A nanobody against a GNAT family protein

A loop tryptophan, just ahead of a helix bearing valine and leucine side chains, was the most distinctive residue of this site on a GNAT family protein from Betaproteobacteria. The binder was a nanobody of 113 residues. Every structure and change in binding described here was predicted, and none was measured.

Target sequence: MNIRRLLVSDAPAVQALRLAGLLEAPTAFGSSHEEEKDWPTSVVATLLQHGVDLAFFGAFRAQSLIGAVAFDRERVTHRSHKGLIWGMYVLPDYRSMGVARALLAHLLAFAADVPGVRQLNATVNSGNAIALRLFESFGFRAFGVEPDAMFIAGQFHSETHLCLHLSSTSTR

Starting nanobody: QVQLQESGGGLVQAGGSLRLSCAASGNTSGLYIMGWYRQAPGKEREFVAAISRGGSTFYADSVKGRFTISRDNAKNTVYLQMNSLKPEDTAVYYCASYPNGYWGQGTQVTVSS

Numbering runs sequentially along each chain and follows no antibody scheme. In the starting model, the binder's I33, Y37, A96 and Y98 gathered around target W39, while its CDR2 lay along target S42, V43 and T46. Each mutant was made from the best design so far, called the baseline, and compared with it.

1. Y98F removed the hydroxyl from a CDR3 tyrosine that rested against target E36, W39, V44 and L47. The mutation appeared to leave predicted affinity far lower, and it was dropped. The mutant could not be placed reliably on the target. The hydroxyl may have mattered, but it had no identified hydrogen bond to the target, so the contacts did not explain the loss.

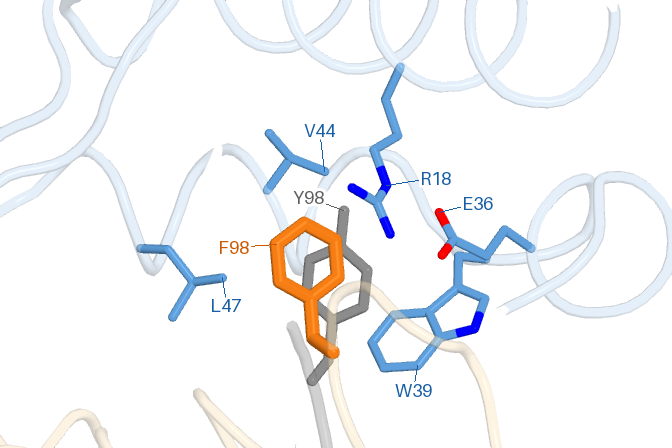
Y98F, with the old side chain in gray, the new one in orange, and target R18, E36, W39, V44 and L47 in blue. The close-ups each come from a single predicted structure, whose polar contacts are dashed; the text goes by what most predictions agree on, which may be fewer bonds.

2. G101Y put a large ring on a CDR3 glycine that only grazed target S31 and E35. As a variant of the baseline, it was predicted to be a much weaker binder and was set aside. No dependable model of the complex emerged. Possibly this part of the loop had too little room for tyrosine.

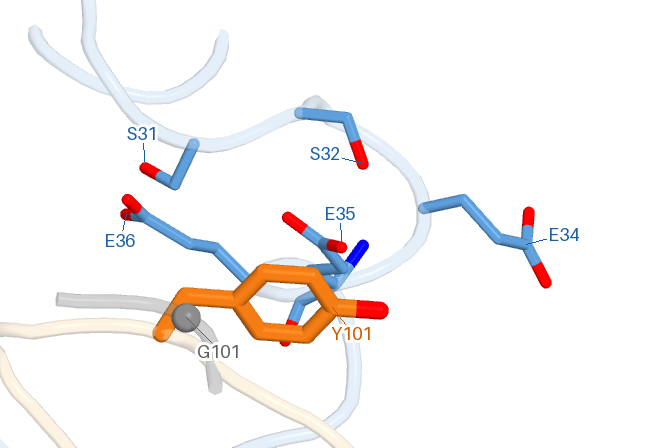
G101Y laid onto the baseline pose, near target S31, E34, E35 and E36.

3. Y32L replaced a CDR1 tyrosine that lay against target L47, H50, L54 and D72 and hydrogen-bonded to D72. The mutation rendered the nanobody far less potent in predicted binding and was discarded. Its position on the target became uncertain. Leucine offers neither a flat ring nor a hydroxyl, and either loss could have been responsible.

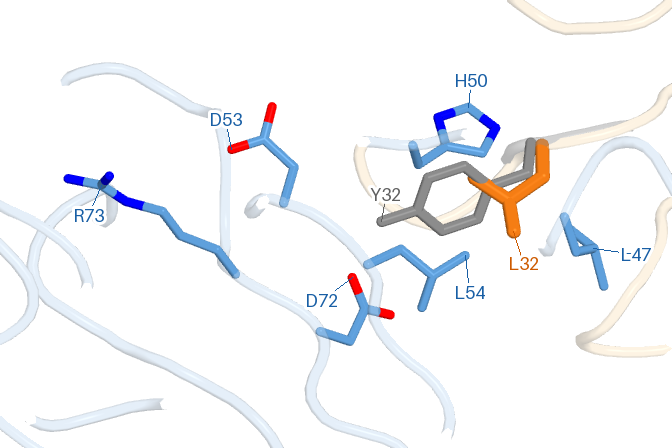
Y32L laid onto the baseline pose, among target L47, H50, L54 and D72.

4. I33F enlarged a CDR1 isoleucine that sat against target W39, V43 and L47. Computed affinity came out far lower, so isoleucine stayed. There was no trustworthy pose to inspect, but this hydrophobic patch probably suited a compact, branched side chain better than a rigid ring.

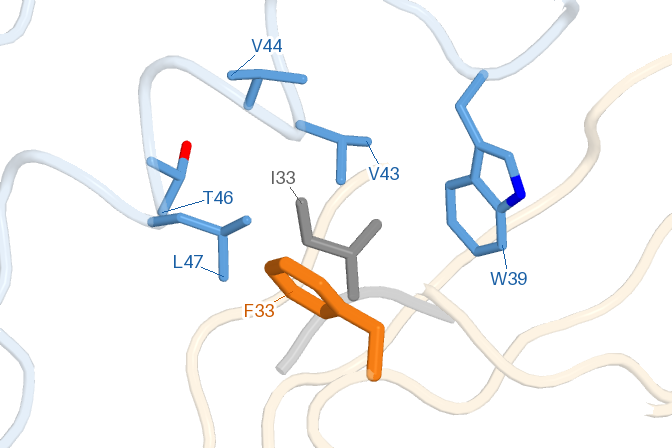
I33F beside target W39, V43, T46 and L47.

5. Y98R introduced a positive charge in place of the tyrosine touching target E36, W39, V44 and L47. Relative to the baseline, this mutant was modelled as a far weaker binder and was not kept. It found no convincing binding mode. Although arginine could in principle pair with target E36, its charge may have been poorly accommodated beside the three hydrophobic residues.

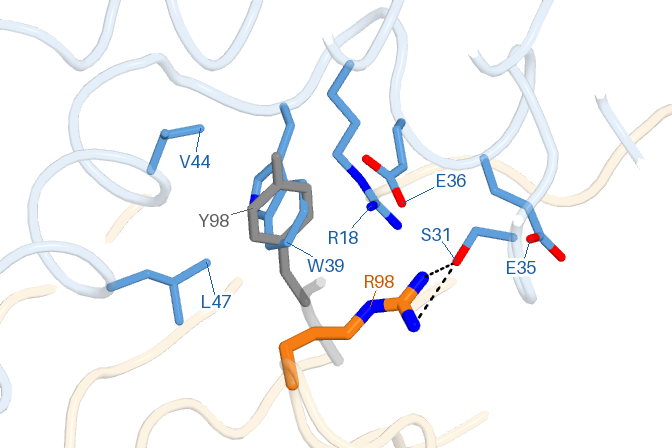
Y98R among target R18, E35, E36, W39, V44 and L47.

6. G54N added an amide side chain to a CDR2 glycine that had no consistent contact with the target. The mutation made the nanobody a more potent binder in the prediction, and this mutant became the baseline. The asparagine only brushed target Q49. A weak polar interaction or a change in loop conformation might have helped, though so light a contact did not settle the cause.

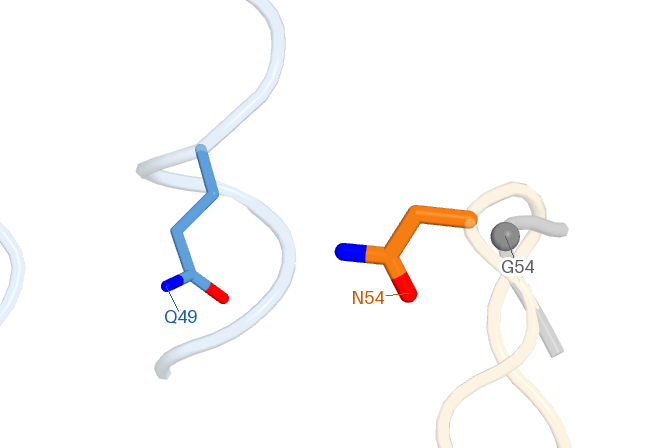
G54N next to target Q49.

7. R53W exchanged a CDR2 arginine that pressed against target R75, bringing two positive charges together. It seemed to leave predicted affinity higher and was carried forward with G54N. The tryptophan lay against target Q49 and H50 and hydrogen-bonded to the backbone of T46. Binder S52 and N54 gained hydrogen bonds to target T46 and Q49, respectively. Elsewhere, binder R45 lost a salt bridge to target E34, and the backbone of binder P99 lost a hydrogen bond to target S31. Relief of repulsion and a closer CDR2 fit probably outweighed those losses.

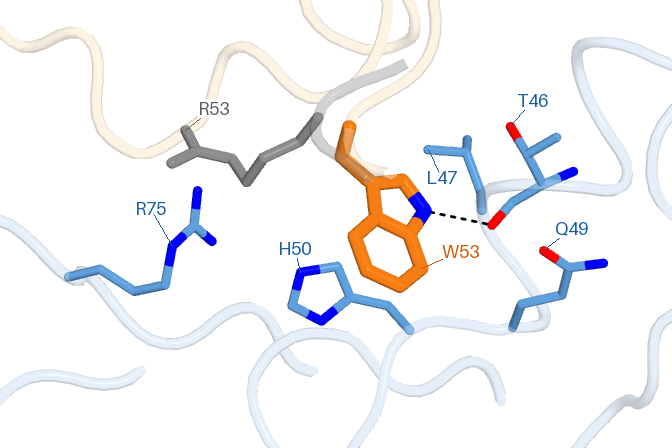
R53W with target T46, Q49, H50 and R75.

8. G101S gave a small polar side chain to the glycine that skimmed target S31 and E35. Against the baseline, this was a stronger predicted binder, and the mutation joined the previous two. The serine settled against target E35, and binder A50 gained contact with target W39. Serine was presumably small enough to add contact without crowding its neighbours.

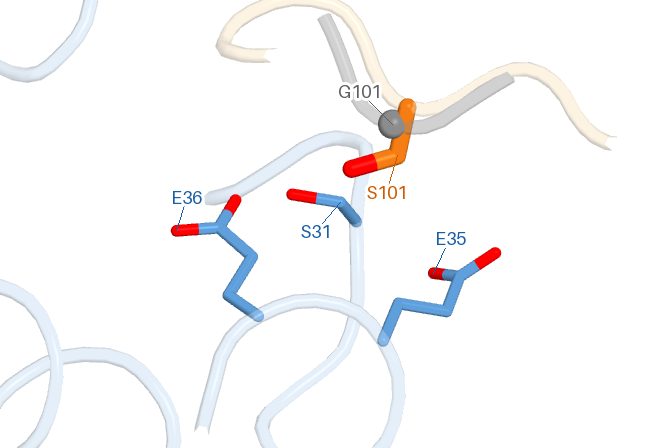
G101S near target S31, E35 and E36.

9. S101H replaced that serine, which rested on target E35, with histidine. This rendered the nanobody less potent in computed binding, and serine was retained. The ring reached both S31 and E35 of the target, but binder W103 lost contact with target E35, as did binder A50 with target W39. The larger residue apparently made its contacts at the expense of others.

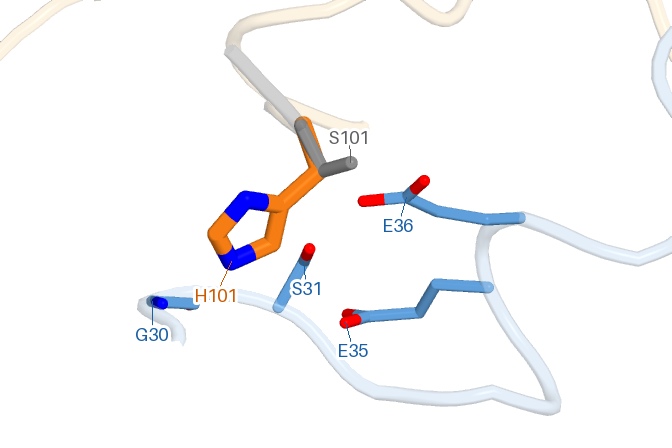
S101H near target G30, S31, E35 and E36.

10. I33F was tried again on the updated baseline, where the isoleucine still touched target W39, V43 and L47. It left predicted affinity much lower and was rejected. The phenylalanine met target V43, T46 and L47 but no longer W39. Binder A50 came away from target V43, and binder S52 lost its hydrogen bond to target T46, while the bond to target E74 passed from binder N27 to S29. The ring seemed to have unsettled the packing along the helix.

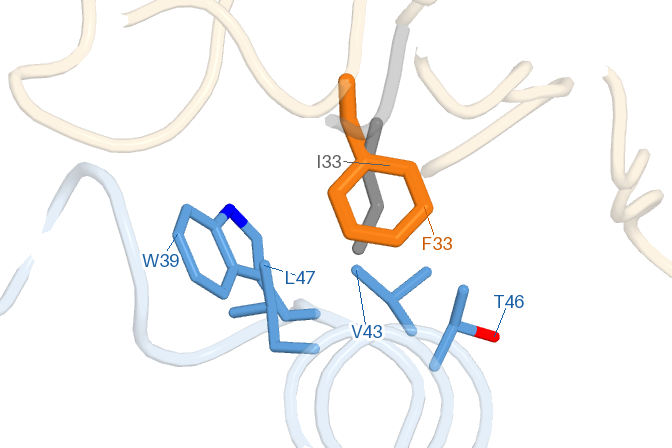
I33F with target W39, V43, T46 and L47.

11. Y98T put a short, branched residue in place of the tyrosine spanning target E36, W39, V44 and L47. The mutant was predicted to bind about as effectively as the baseline, which stayed unchanged. Threonine kept only the contact with target W39, so the ring appeared dispensable here. Threonine and tyrosine share a hydroxyl that phenylalanine and arginine lack, but no target partner for it was identified, and those earlier mutants came from a different baseline.

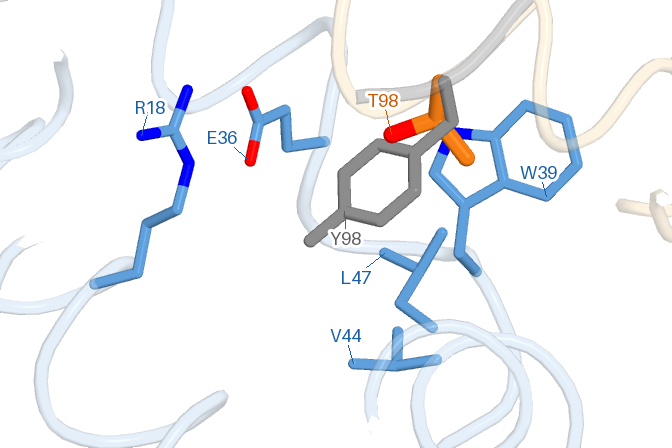
Y98T among target R18, E36, W39, V44 and L47.

12. S29E placed an acid at a CDR1 serine that touched target E74, R75 and V76 and hydrogen-bonded through its backbone to R75. The mutation made predicted binding neither appreciably stronger nor weaker and was not adopted. The glutamate lay against target R75 and V76 and hydrogen-bonded to their backbone. It also approached the like charge of target E74, which lost its bond to binder N27. The gains and costs may have cancelled.

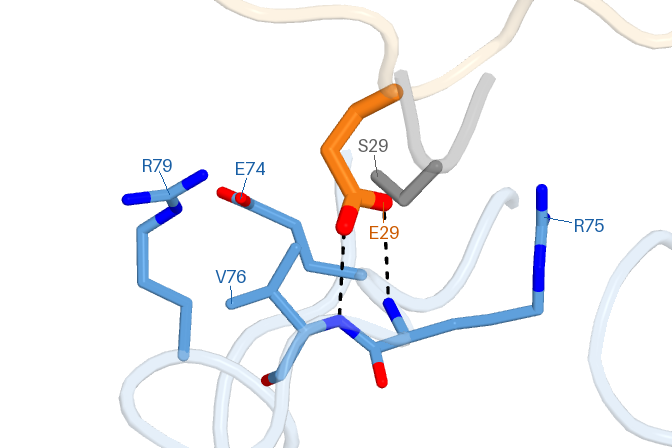
S29E beside target E74, R75, V76 and R79.

13. A96K substituted a long, charged side chain for a CDR3 alanine lying against target W39. Modelled affinity ended up far lower, and alanine remained. The lysine contacted target E35 instead of W39, with no salt bridge identified. Binder Y37 left target D38 and traded its hydrogen bond to the W39 backbone for another to that residue. Binder S29 lost contact with target V76, although binder W53 gained a bond to target H50. Lysine was probably too large for the space beside the target tryptophan.

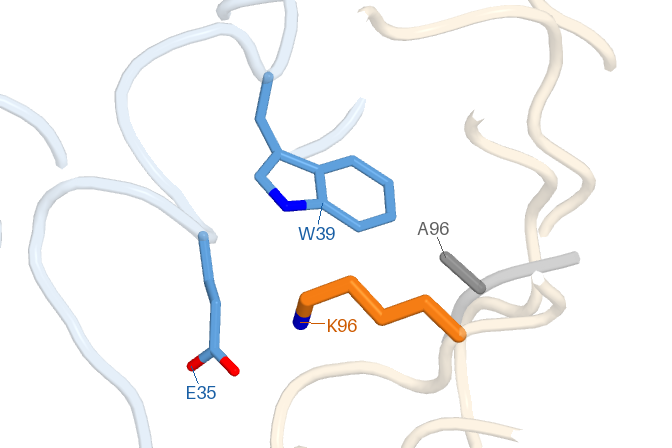
A96K with target E35 and W39.

14. S97L made a CDR3 serine larger and hydrophobic where it had only glancing contact with target W39. Compared with the baseline, this was a weaker binder in the calculation, and it was left behind. Leucine engaged that tryptophan no more closely. Binder A50 lost contact with target W39, and binder N27 and S52 lost hydrogen bonds to target E74 and T46. New bonds from binder S29 to target E74 and from binder Y37 to the target D38 backbone apparently did not compensate. The effect was probably indirect.

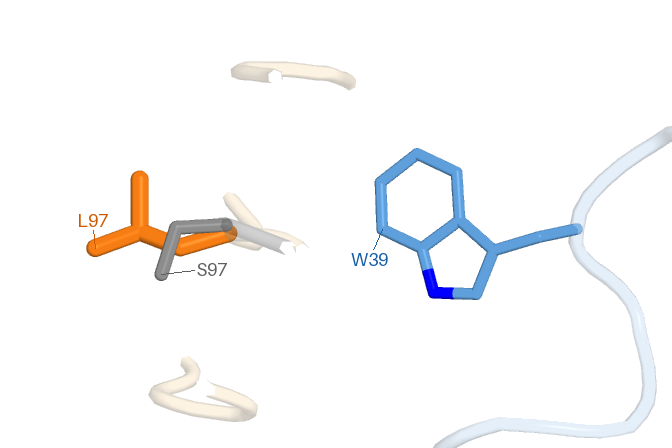
S97L next to target W39.

15. S101Y put tyrosine in place of the serine lying against target E35. It rendered the nanobody far less potent in predicted binding and was not retained. Like histidine, tyrosine touched target S31 and E35, while binder W103 and A50 lost their contacts with target E35 and W39. Binder Y37 gained a hydrogen bond to the target D38 backbone. Taken together, the mutants here suggested a size limit, with serine fitting, histidine too large and tyrosine more so.

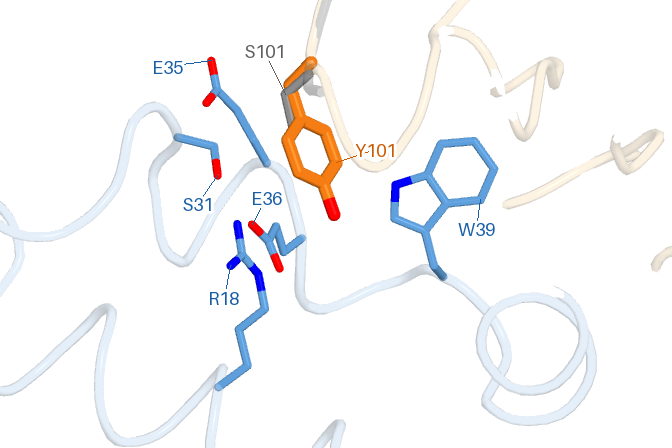
S101Y among target R18, S31, E35, E36 and W39.

The best design overall was mutant 8, which carried R53W, G54N and G101S. It was predicted to bind far better than the starting nanobody, and its interface was modelled with confidence.

Final nanobody: QVQLQESGGGLVQAGGSLRLSCAASGNTSGLYIMGWYRQAPGKEREFVAAISWNGSTFYADSVKGRFTISRDNAKNTVYLQMNSLKPEDTAVYYCASYPNSYWGQGTQVTVSS

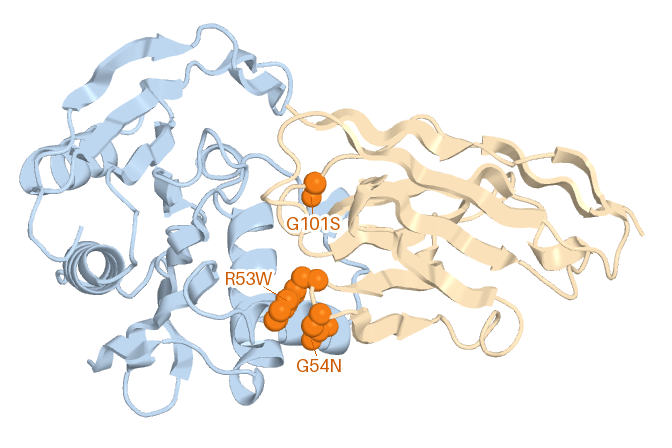
The final complex, with the target in pale blue, the binder in pale orange, and side chains that differ from the start as orange spheres.

The predictions favored a binder that fitted closely around target W39 and the adjoining helix. Binder I33, Y37, F47, A50, A96 and Y98 surrounded that tryptophan, while F58 and P99 extended the cover along the helix. Compact hydrophobic residues suited binder positions 33 and 96, and tyrosine suited 32, where it hydrogen-bonded to target D72 and R75 in the final model. Position 98 accepted tyrosine or threonine. In CDR2, the preference was for tryptophan at 53, against target Q49 and H50, flanked by small hydrogen-bonding residues at 52 and 54. At binder 101, beside target E35, serine did best.

The predictions argued against added bulk at binder 33, 96 and 97, rings at 101, leucine at 32, and phenylalanine or arginine at 98. They also suggested avoiding a positive charge facing target R75, and showed no net benefit from an acid beside target E74.